Engineer: Which surface of the target, a GFA family protein from Gammaproteobacteria, does this nanobody cover? These are the sequences.

Target: MKQQAKCLCGKVSITVSGKPELSIVCNCTNCQRRTGSPFAAILYFPDNQVVAQSGETKSYQFRVESGNTNTTFFCPDCGSTVFFRVDLFQGQTGIAAGCFNDPDIPMPAASAWTKSKYRWVQFPEDLLLLEKQVPSHTSV

Starting nanobody: QVQLQESGGGLVQPGGSLRLSCAASGDVSSIQALGWYRQSPGKQRELVATIINLAGTDHVYSVKGRFTISRENAKNAWYLQMNSLKPEDTGVYYCHAASLTSGYSWGQGTQVTVSS

In silico complex, binder last:
């Protein structure tokens, strides 16, 4: 019903109700640099499912290859990026899947940008693999 | 659980067209993405096309320009339109769905044979 995502120190949190609209993995180089990880795992929720937000955030805005703008929101104390918004997906909030600390979050629908996937990363056999994402960018 | 049933396969001459259908039942509202795959004789199963819906927009990927994936929301159905068919398109075509709640599902497949 309700789920909460938190930054490392717990000061920033965001609470959602209901199910995400999309669960996805991105292997693009921006997601790799942004997370410091071989890929980003993301859940997208409609904004009207965001029912609470706590703690002060700072933001960082950057432009992706498609020309769309991504705005990340992170905890100024511990540095964790918890959520973000992309102007391509108006009305949606992307949340870092790891910030839920819940191994039962929905399985990803796809792994995008596999052309930059680290060679040793292996995803479930039935997961949809996209070499790159045509105009519909996730948080790249 | 999500169940998928393909239909529309058959025998067609080179240059012909077919439209494959994938009917979904069960927890259909949980489907995040749907793909069409094919398995040609002696080869591994390969992605043909996929459709992902986010924020009211369908994001479509097709490996071949001759093939188009689409959806019909009212019928819980997805389609693969195949045009200008060639003998190398012969194989079993599978519908595949990614569900928020139940993981990945495959249909039983529908045979497409392109032969003169």
């Amino acid at each position: 019903m309700k789920q909460q995502a938190k930054c490392l120190c717990g000061k920033v949190s965001i609470t959602v109700s209901g199910k995400p609209e999309l669960s996805i993995v991105c292997n693009c180089t921006n997601c790799q640099r942004r997370t410091g990880s071989p890929f980003a795992a993301i859940l997208y929720f409609p904004d009207n499912q965001v029912v609470a937000q706590s703690g002060e955030t700072k933001s960082y805005q950057f432009r992706v290859e498609s020309g769309n703008t991504n705005t990340t929101f992170f905890c100024p104390d511990c540095g964790s990026t918890v959520f973000f918004r992309v102007d391509l997906f108006q009305g949606q909030t992307g949340i870092a899947a790891g910030c839920f600390n819940d191994p039962d979050i929905p399985m990803p629908a796809a792994s995008a940008w596999t052309k930059s996937k680290y060679r040793w990363v292996q995803f479930p056999e039935d997961l949809l693999l996209l070499e790159k994402q045509v105009p519909s960018h996730t948080s790249v | 659980q999500v169940q998928l049933q393909e239909s529309g396969g058959g025998l067609v001459q080179p240059g012909g067209s077919l439209r494959l259908s994938c009917a979904a039942s069960g927890d259909v509202s949980s489907i995040q993405a749907l793909g069409w795959y094919r398995q040609s004789p002696g080869k591994q199963r390969e992605l043909v096309a996929t459709i992902i819906n986010l924020a009211g927009t369908d994001h479509v990927y097709s490996v071949k320009g001759r093939f188009t994936i689409s959806r019909e929301n009212a019928k819980n159905a997805w389609y693969l339109q195949m045009n200008s068919l060639k003998p190398e398109d012969t194989g079993v075509y599978y519908c595949h769905a990614a569900s928020l709640t139940s993981g990945y599902s495959w249909g039983q497949g529908t045979q497409v044979t392109v032969s003169s």

Analyst: It covers a patch of strands and loops, including target K19 to S23, Y44, F89, P106 to A109 and D126 to L128. Numbering is sequential along each chain rather than by an antibody scheme. Every structure and binding effect here is computed, not measured.

Engineer: Might the nanobody be expected to bind more poorly with H96Y and T101Y, both in CDR3?

Analyst: No, it should bind better, and this design becomes the baseline. Y96 keeps the histidine's hydrogen bond to the target's D126 backbone and adds contact with L128. Y101 still touches target K19 and now reaches P106. The larger rings plausibly cover more surface, though either swap could be responsible.

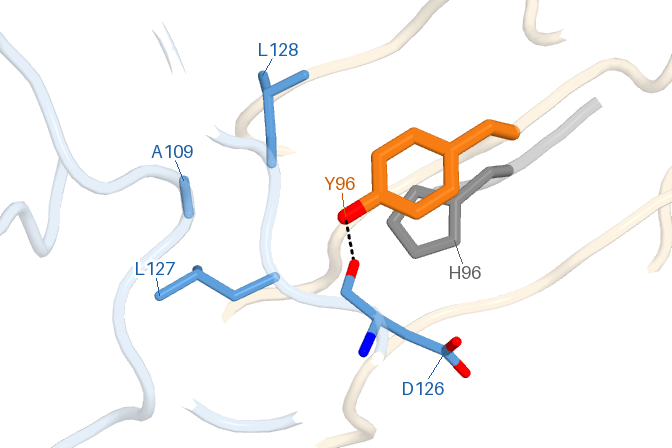
H96Y near target D126 and L128, with the old side chain gray, the new one orange and target residues blue. Dashes in these pictures mark polar contacts in a single prediction; the discussion ignores those that don't recur across predictions.

Engineer: Good or bad for binding: A55G in CDR2 with Y96H?

Analyst: Bad, by the prediction. Glycine keeps the backbone hydrogen bond to target E21 but loses alanine's contact with Q92. H96 touches the same target residues as the tyrosine here, so the contacts say little about its share.

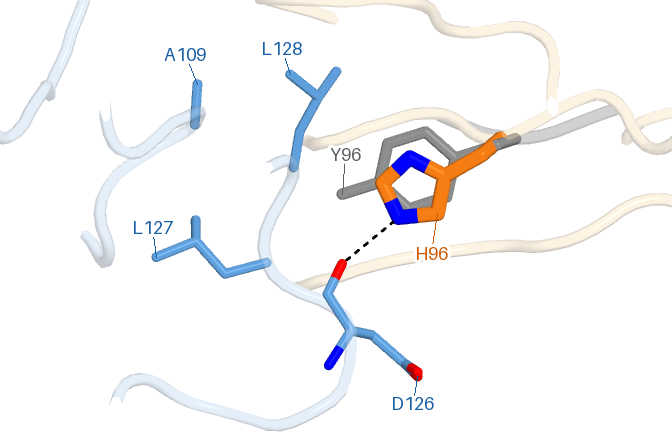
Y96H beside target D126 and L128.

Engineer: What happens to binding if we introduce L54F in CDR2 and Y96S?

Analyst: Predicted binding decreases. F54 meets the same target residues as leucine: E21, L22, Y44, F89 and Q92. Serine seems too short to reach target D126 or L128, and the binder's Y37 also loses L128.

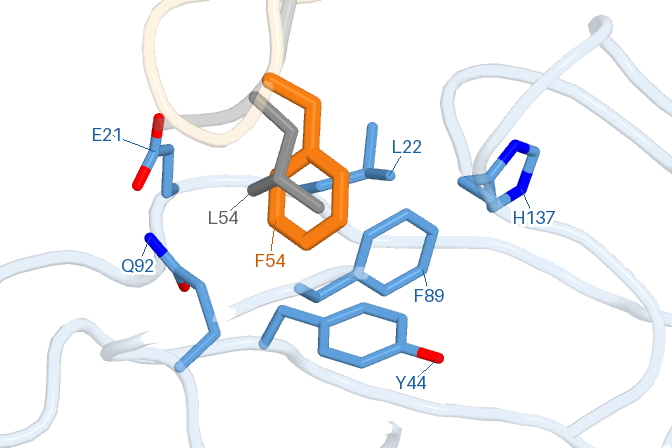
L54F among target L22, Y44 and F89.

Engineer: Would L34M in CDR1 with A98S in CDR3 be expected to weaken binding?

Analyst: No, it should strengthen it, and both swaps join the baseline. Neither residue at 34 holds a target contact, and S98 only grazes target P108 and A109, where alanine rests against A109. The binder's S29 gains a hydrogen bond to target K19, but the swapped residues' own contacts don't explain the gain.

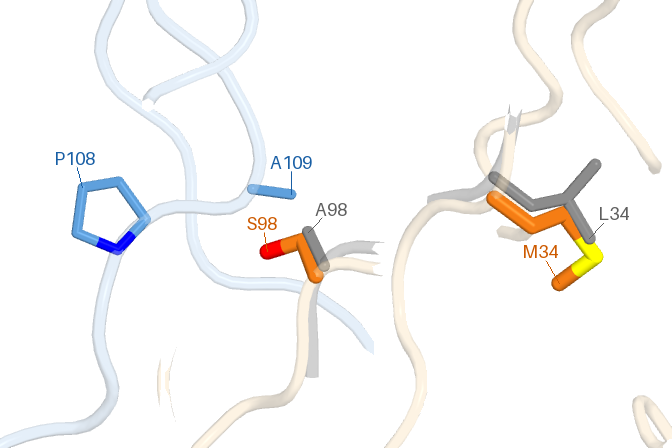
A98S and L34M, with target P108 and A109.

Engineer: Are I52M and A55Y, both in CDR2, good or bad for binding?

Analyst: Bad, as modelled. M52 trades isoleucine's contacts with target L22 and L128 for V134. Y55 keeps the hydrogen bond to target E21 and the Q92 contact, adding G91. Losing two hydrophobic partners at 52 may outweigh that addition.

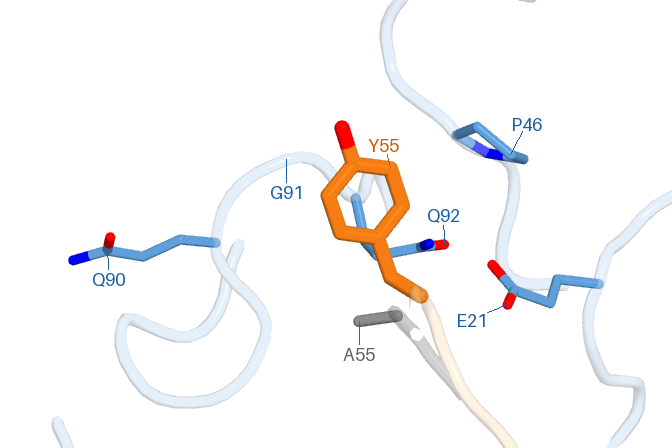
A55Y near target E21, G91 and Q92.

Engineer: Suppose we introduce L100I and Y101L in CDR3. What happens?

Analyst: Binding is predicted to fall. I100 adds contact with target L22 but loses leucine's backbone hydrogen bond with M107. L101 keeps target K19 and no longer reaches P106, while the binder's S29 lets go of K19. The loop may sit less well with these shapes.

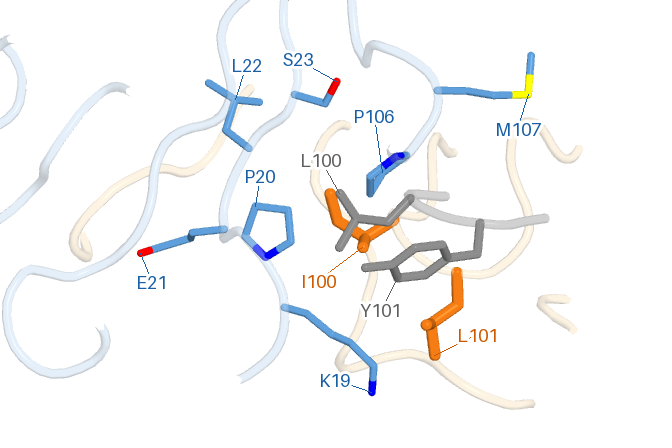
L100I and Y101L near target K19, P20 and P106.

Engineer: Might G56D in CDR2 with L100M be expected to bind more poorly?

Analyst: No, binding should be similar, and the baseline stands. Position 56 only brushes target E21 either way. M100 loses target K19 but keeps P20, P106 and the backbone bond with M107, so a flexible hydrophobic chain seems acceptable there.

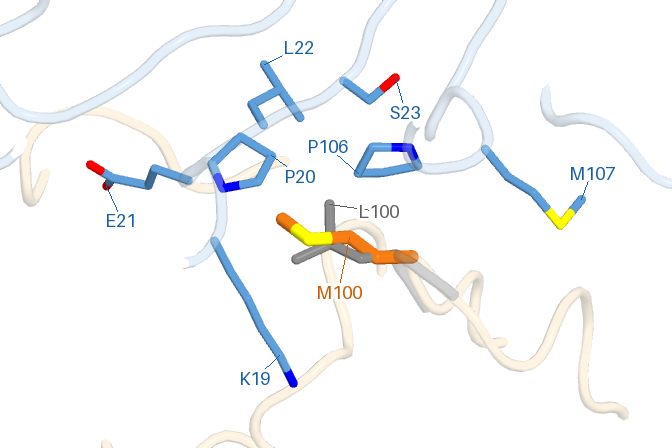
L100M beside target P20, P106 and M107.

Engineer: Good or bad: Y101W and Y104F in CDR3?

Analyst: Bad for predicted binding. W101 keeps target P106 but loses K19. F104 still lies against target M107, D126 and L127, but without the hydroxyl it has no hydrogen bond to the P108 backbone. Either loss could matter.

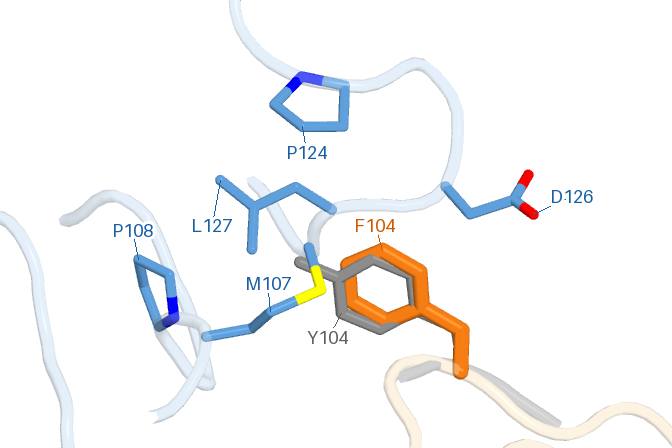
Y104F among target M107, P108, D126 and L127.

Engineer: What happens to binding with G56V and S98Y?

Analyst: It drops sharply in the prediction. V56 makes no lasting contact. Y98 gains contact with target M107 to A109 and a hydrogen bond to the M107 backbone, yet the binder's S29 and Q32 lose their bonds to target K19 and S23. The ring may crowd a spot suited to small residues, or valine may strain a loop suited to glycine.

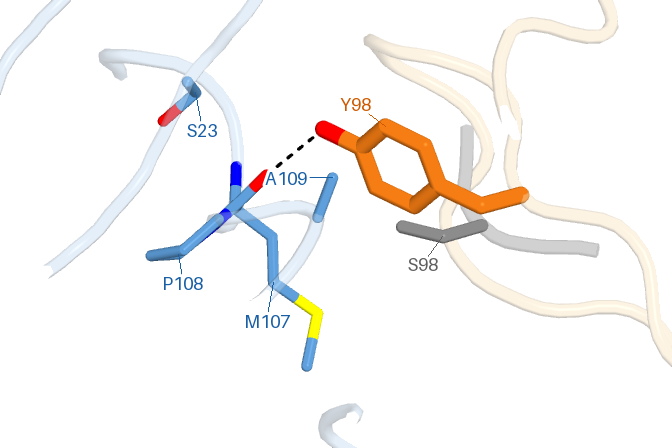
S98Y against target M107, P108 and A109.

Engineer: Should we expect poorer binding from Y96I with Y101R?

Analyst: Yes, much poorer binding is expected. The baseline's Y96 hydrogen-bonds to the backbone of target D126 and L128, whereas isoleucine can only lean against them. R101 loses both target K19 and P106, perhaps because its positive charge is unwelcome beside the lysine.

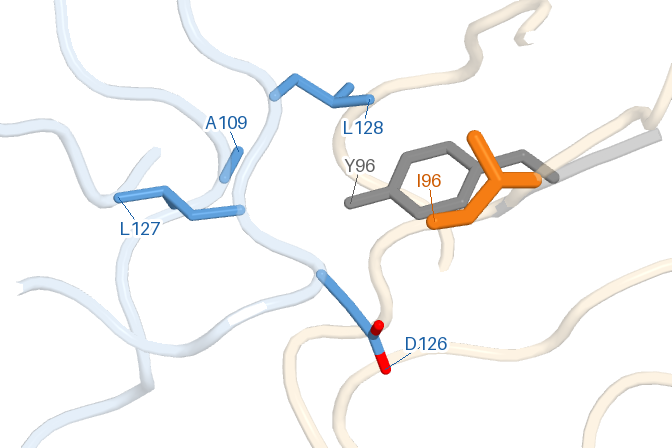
Y96I beside target D126 and L128.

Engineer: Is Y96H with Y101S good or bad?

Analyst: Bad, according to the prediction. H96 keeps the bond to target D126 but loses L128 altogether. S101 is probably too short to reach target K19 and P106, so both positions give up contact.

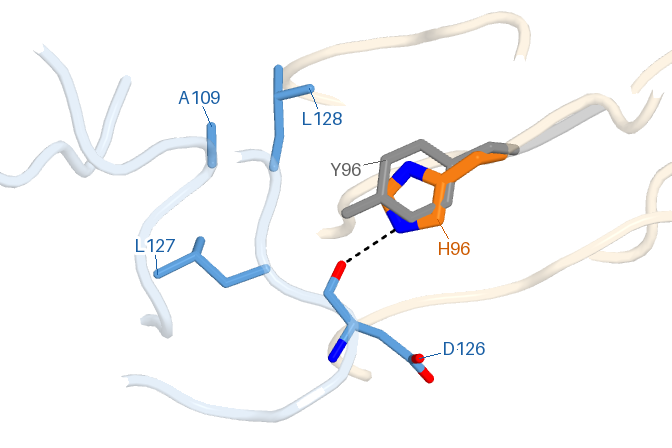
Y96H near target D126, L127 and L128.

Engineer: Say we introduce Y96F and G103Q, also in CDR3. Where does binding go?

Analyst: Down, as computed. F96 still touches target L128 but loses both backbone hydrogen bonds, which suggests the tyrosine hydroxyl is useful. Q103 loses glycine's faint contact with target M107, and the binder's L100 loses its bond to that residue, so the hydroxyl isn't the only suspect.

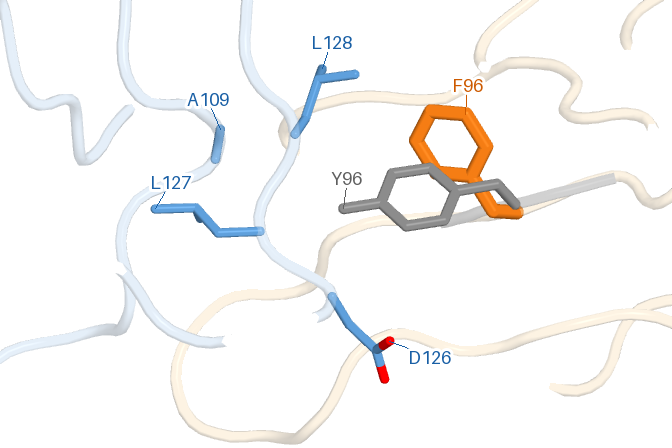
Y96F next to target D126 and L128.

Engineer: Might Y96M with L100H be expected to bind less well?

Analyst: Yes, it should bind far less well. M96 touches target L128 without tyrosine's hydrogen bonds. H100 gains a bond to the target's P20 backbone but loses K19. A polar ring may be a poor replacement for leucine between target P20 and P106.

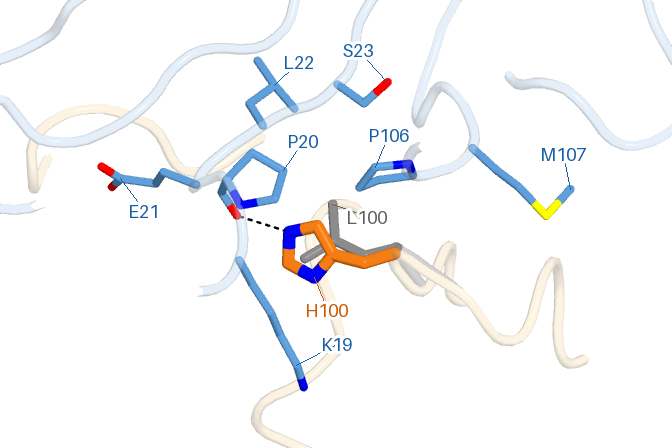
L100H near target P20, P106 and M107.

Engineer: Good or bad for binding: L54Q with Y96F?

Analyst: The prediction is bad. Q54 forms a hydrogen bond to target Q92 and loses E21, but it also puts a polar amide against L22, Y44 and F89, which probably prefer a hydrocarbon. F96 again lacks tyrosine's hydrogen bonds.

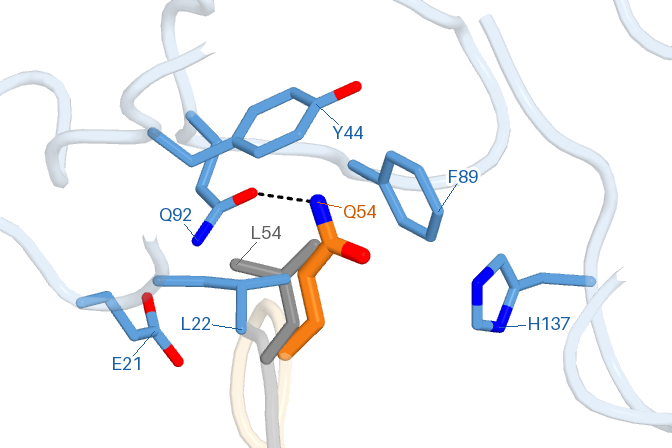
L54Q among target L22, Y44, F89 and Q92.

Engineer: If L54V and Y104H go in, what happens to binding?

Analyst: Predicted binding decreases. The shorter valine no longer reaches target E21 or Y44. H104 keeps tyrosine's packing partners but misses the hydrogen bond to the target's P108 backbone. Both may simply lack reach.

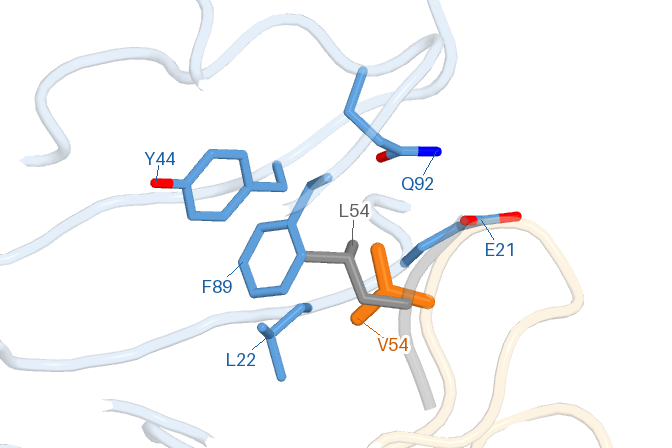
L54V near target L22, Y44 and F89.

Engineer: Would Q32I in CDR1 with Y104N be expected to bind more poorly?

Analyst: Yes, far poorer binding is expected, though the placement is too uncertain to read new contacts from. The baseline's Q32 hydrogen-bonds to the backbone of target S23 and M107, which an isoleucine side chain cannot do. Asparagine lacks the ring that Y104 lays against target M107, D126 and L127. Two anchors may be going at once.

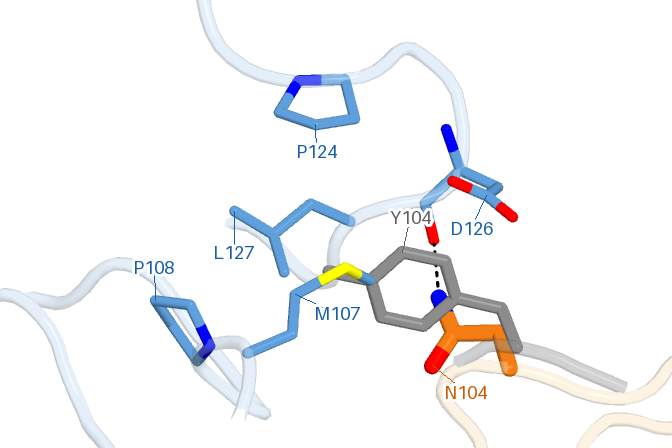
Y104N with target M107, P108, D126 and L127.

Engineer: Are L54I and A55L good or bad?

Analyst: Good, by the prediction, and this is the new baseline. I54 keeps all of leucine's partners. L55 gives up target E21 and Q92 to rest on L22 and F89, with a backbone hydrogen bond to S136. The binder's N53 now bonds to the target's E21 backbone, and its I52 gains L130. The pair plausibly covers this hydrophobic patch more fully.

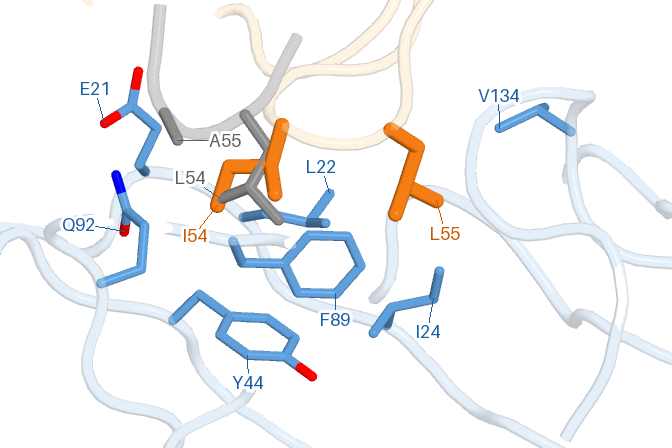
L54I and A55L near target L22, Y44 and F89.

Engineer: What happens to binding if we introduce S30G in CDR1 and L55N?

Analyst: It falls steeply in the prediction, and the binder shifts on the target. G30 loses only a glancing contact with target K19. N55 leaves target L22, F89 and S136, touching Q92 and hydrogen-bonding to E21 and Q90, while the binder's N53 loses E21. The new polar contacts seem not to replace the hydrophobic ones.

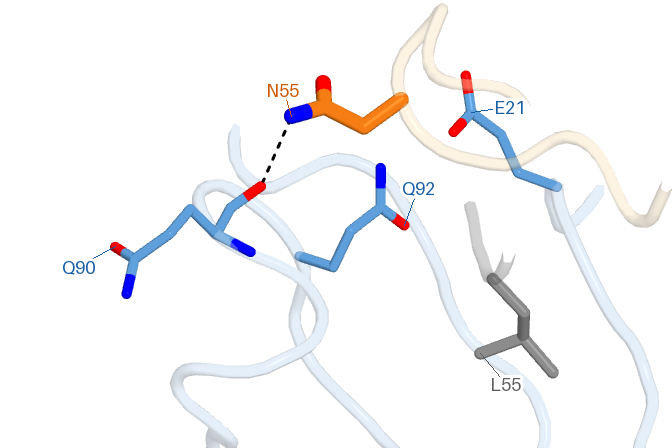
L55N with target E21, Q90 and Q92, the old binder laid onto the new pose.

Engineer: Which design comes out best overall?

Analyst: The one carrying L34M, L54I, A55L, H96Y, A98S and T101Y. It is predicted to bind far better than the start, with a confidently modelled interface.

Its sequence is: QVQLQESGGGLVQPGGSLRLSCAASGDVSSIQAMGWYRQSPGKQRELVATIINILGTDHVYSVKGRFTISRENAKNAWYLQMNSLKPEDTGVYYCYASSLYSGYSWGQGTQVTVSS

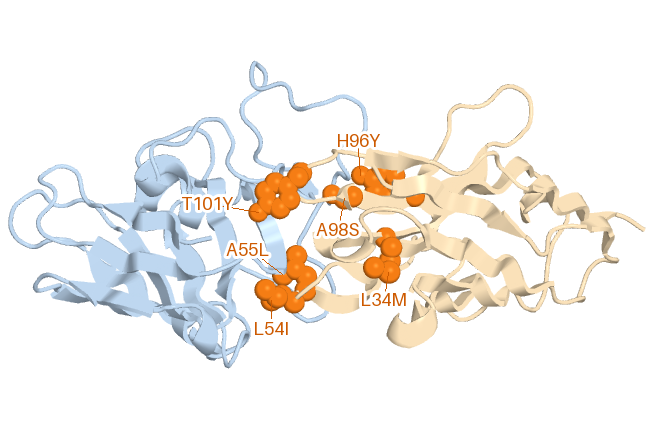
The final complex, target pale blue and binder pale orange, with side chains that differ from the start as orange spheres.

Engineer: So what does this target want from a binder?

Analyst: The swaps come in pairs, so single positions are inferences. The predictions favor aliphatic side chains in CDR2: binder I52, I54 and L55 around target L22, with I54 reaching Y44 and F89. They also favor leucine, or perhaps methionine, at binder 100 against target P20 and P106, and tyrosine at 101 spanning target K19 and P106.

Exposed target backbone appears to want hydrogen bonds: from binder Y96 to D126 and L128, from binder Y104 to P108, and from binder Q32 to S23 and M107. The nanobody's framework contributes too, with Y37 and L47 on target L128 and W106 on target D126.

The predictions favor keeping binder 98 small, and avoiding polar side chains at 54, 55 and 100, a positive charge at 101, and the loss of tyrosine at 96, 101 or 104.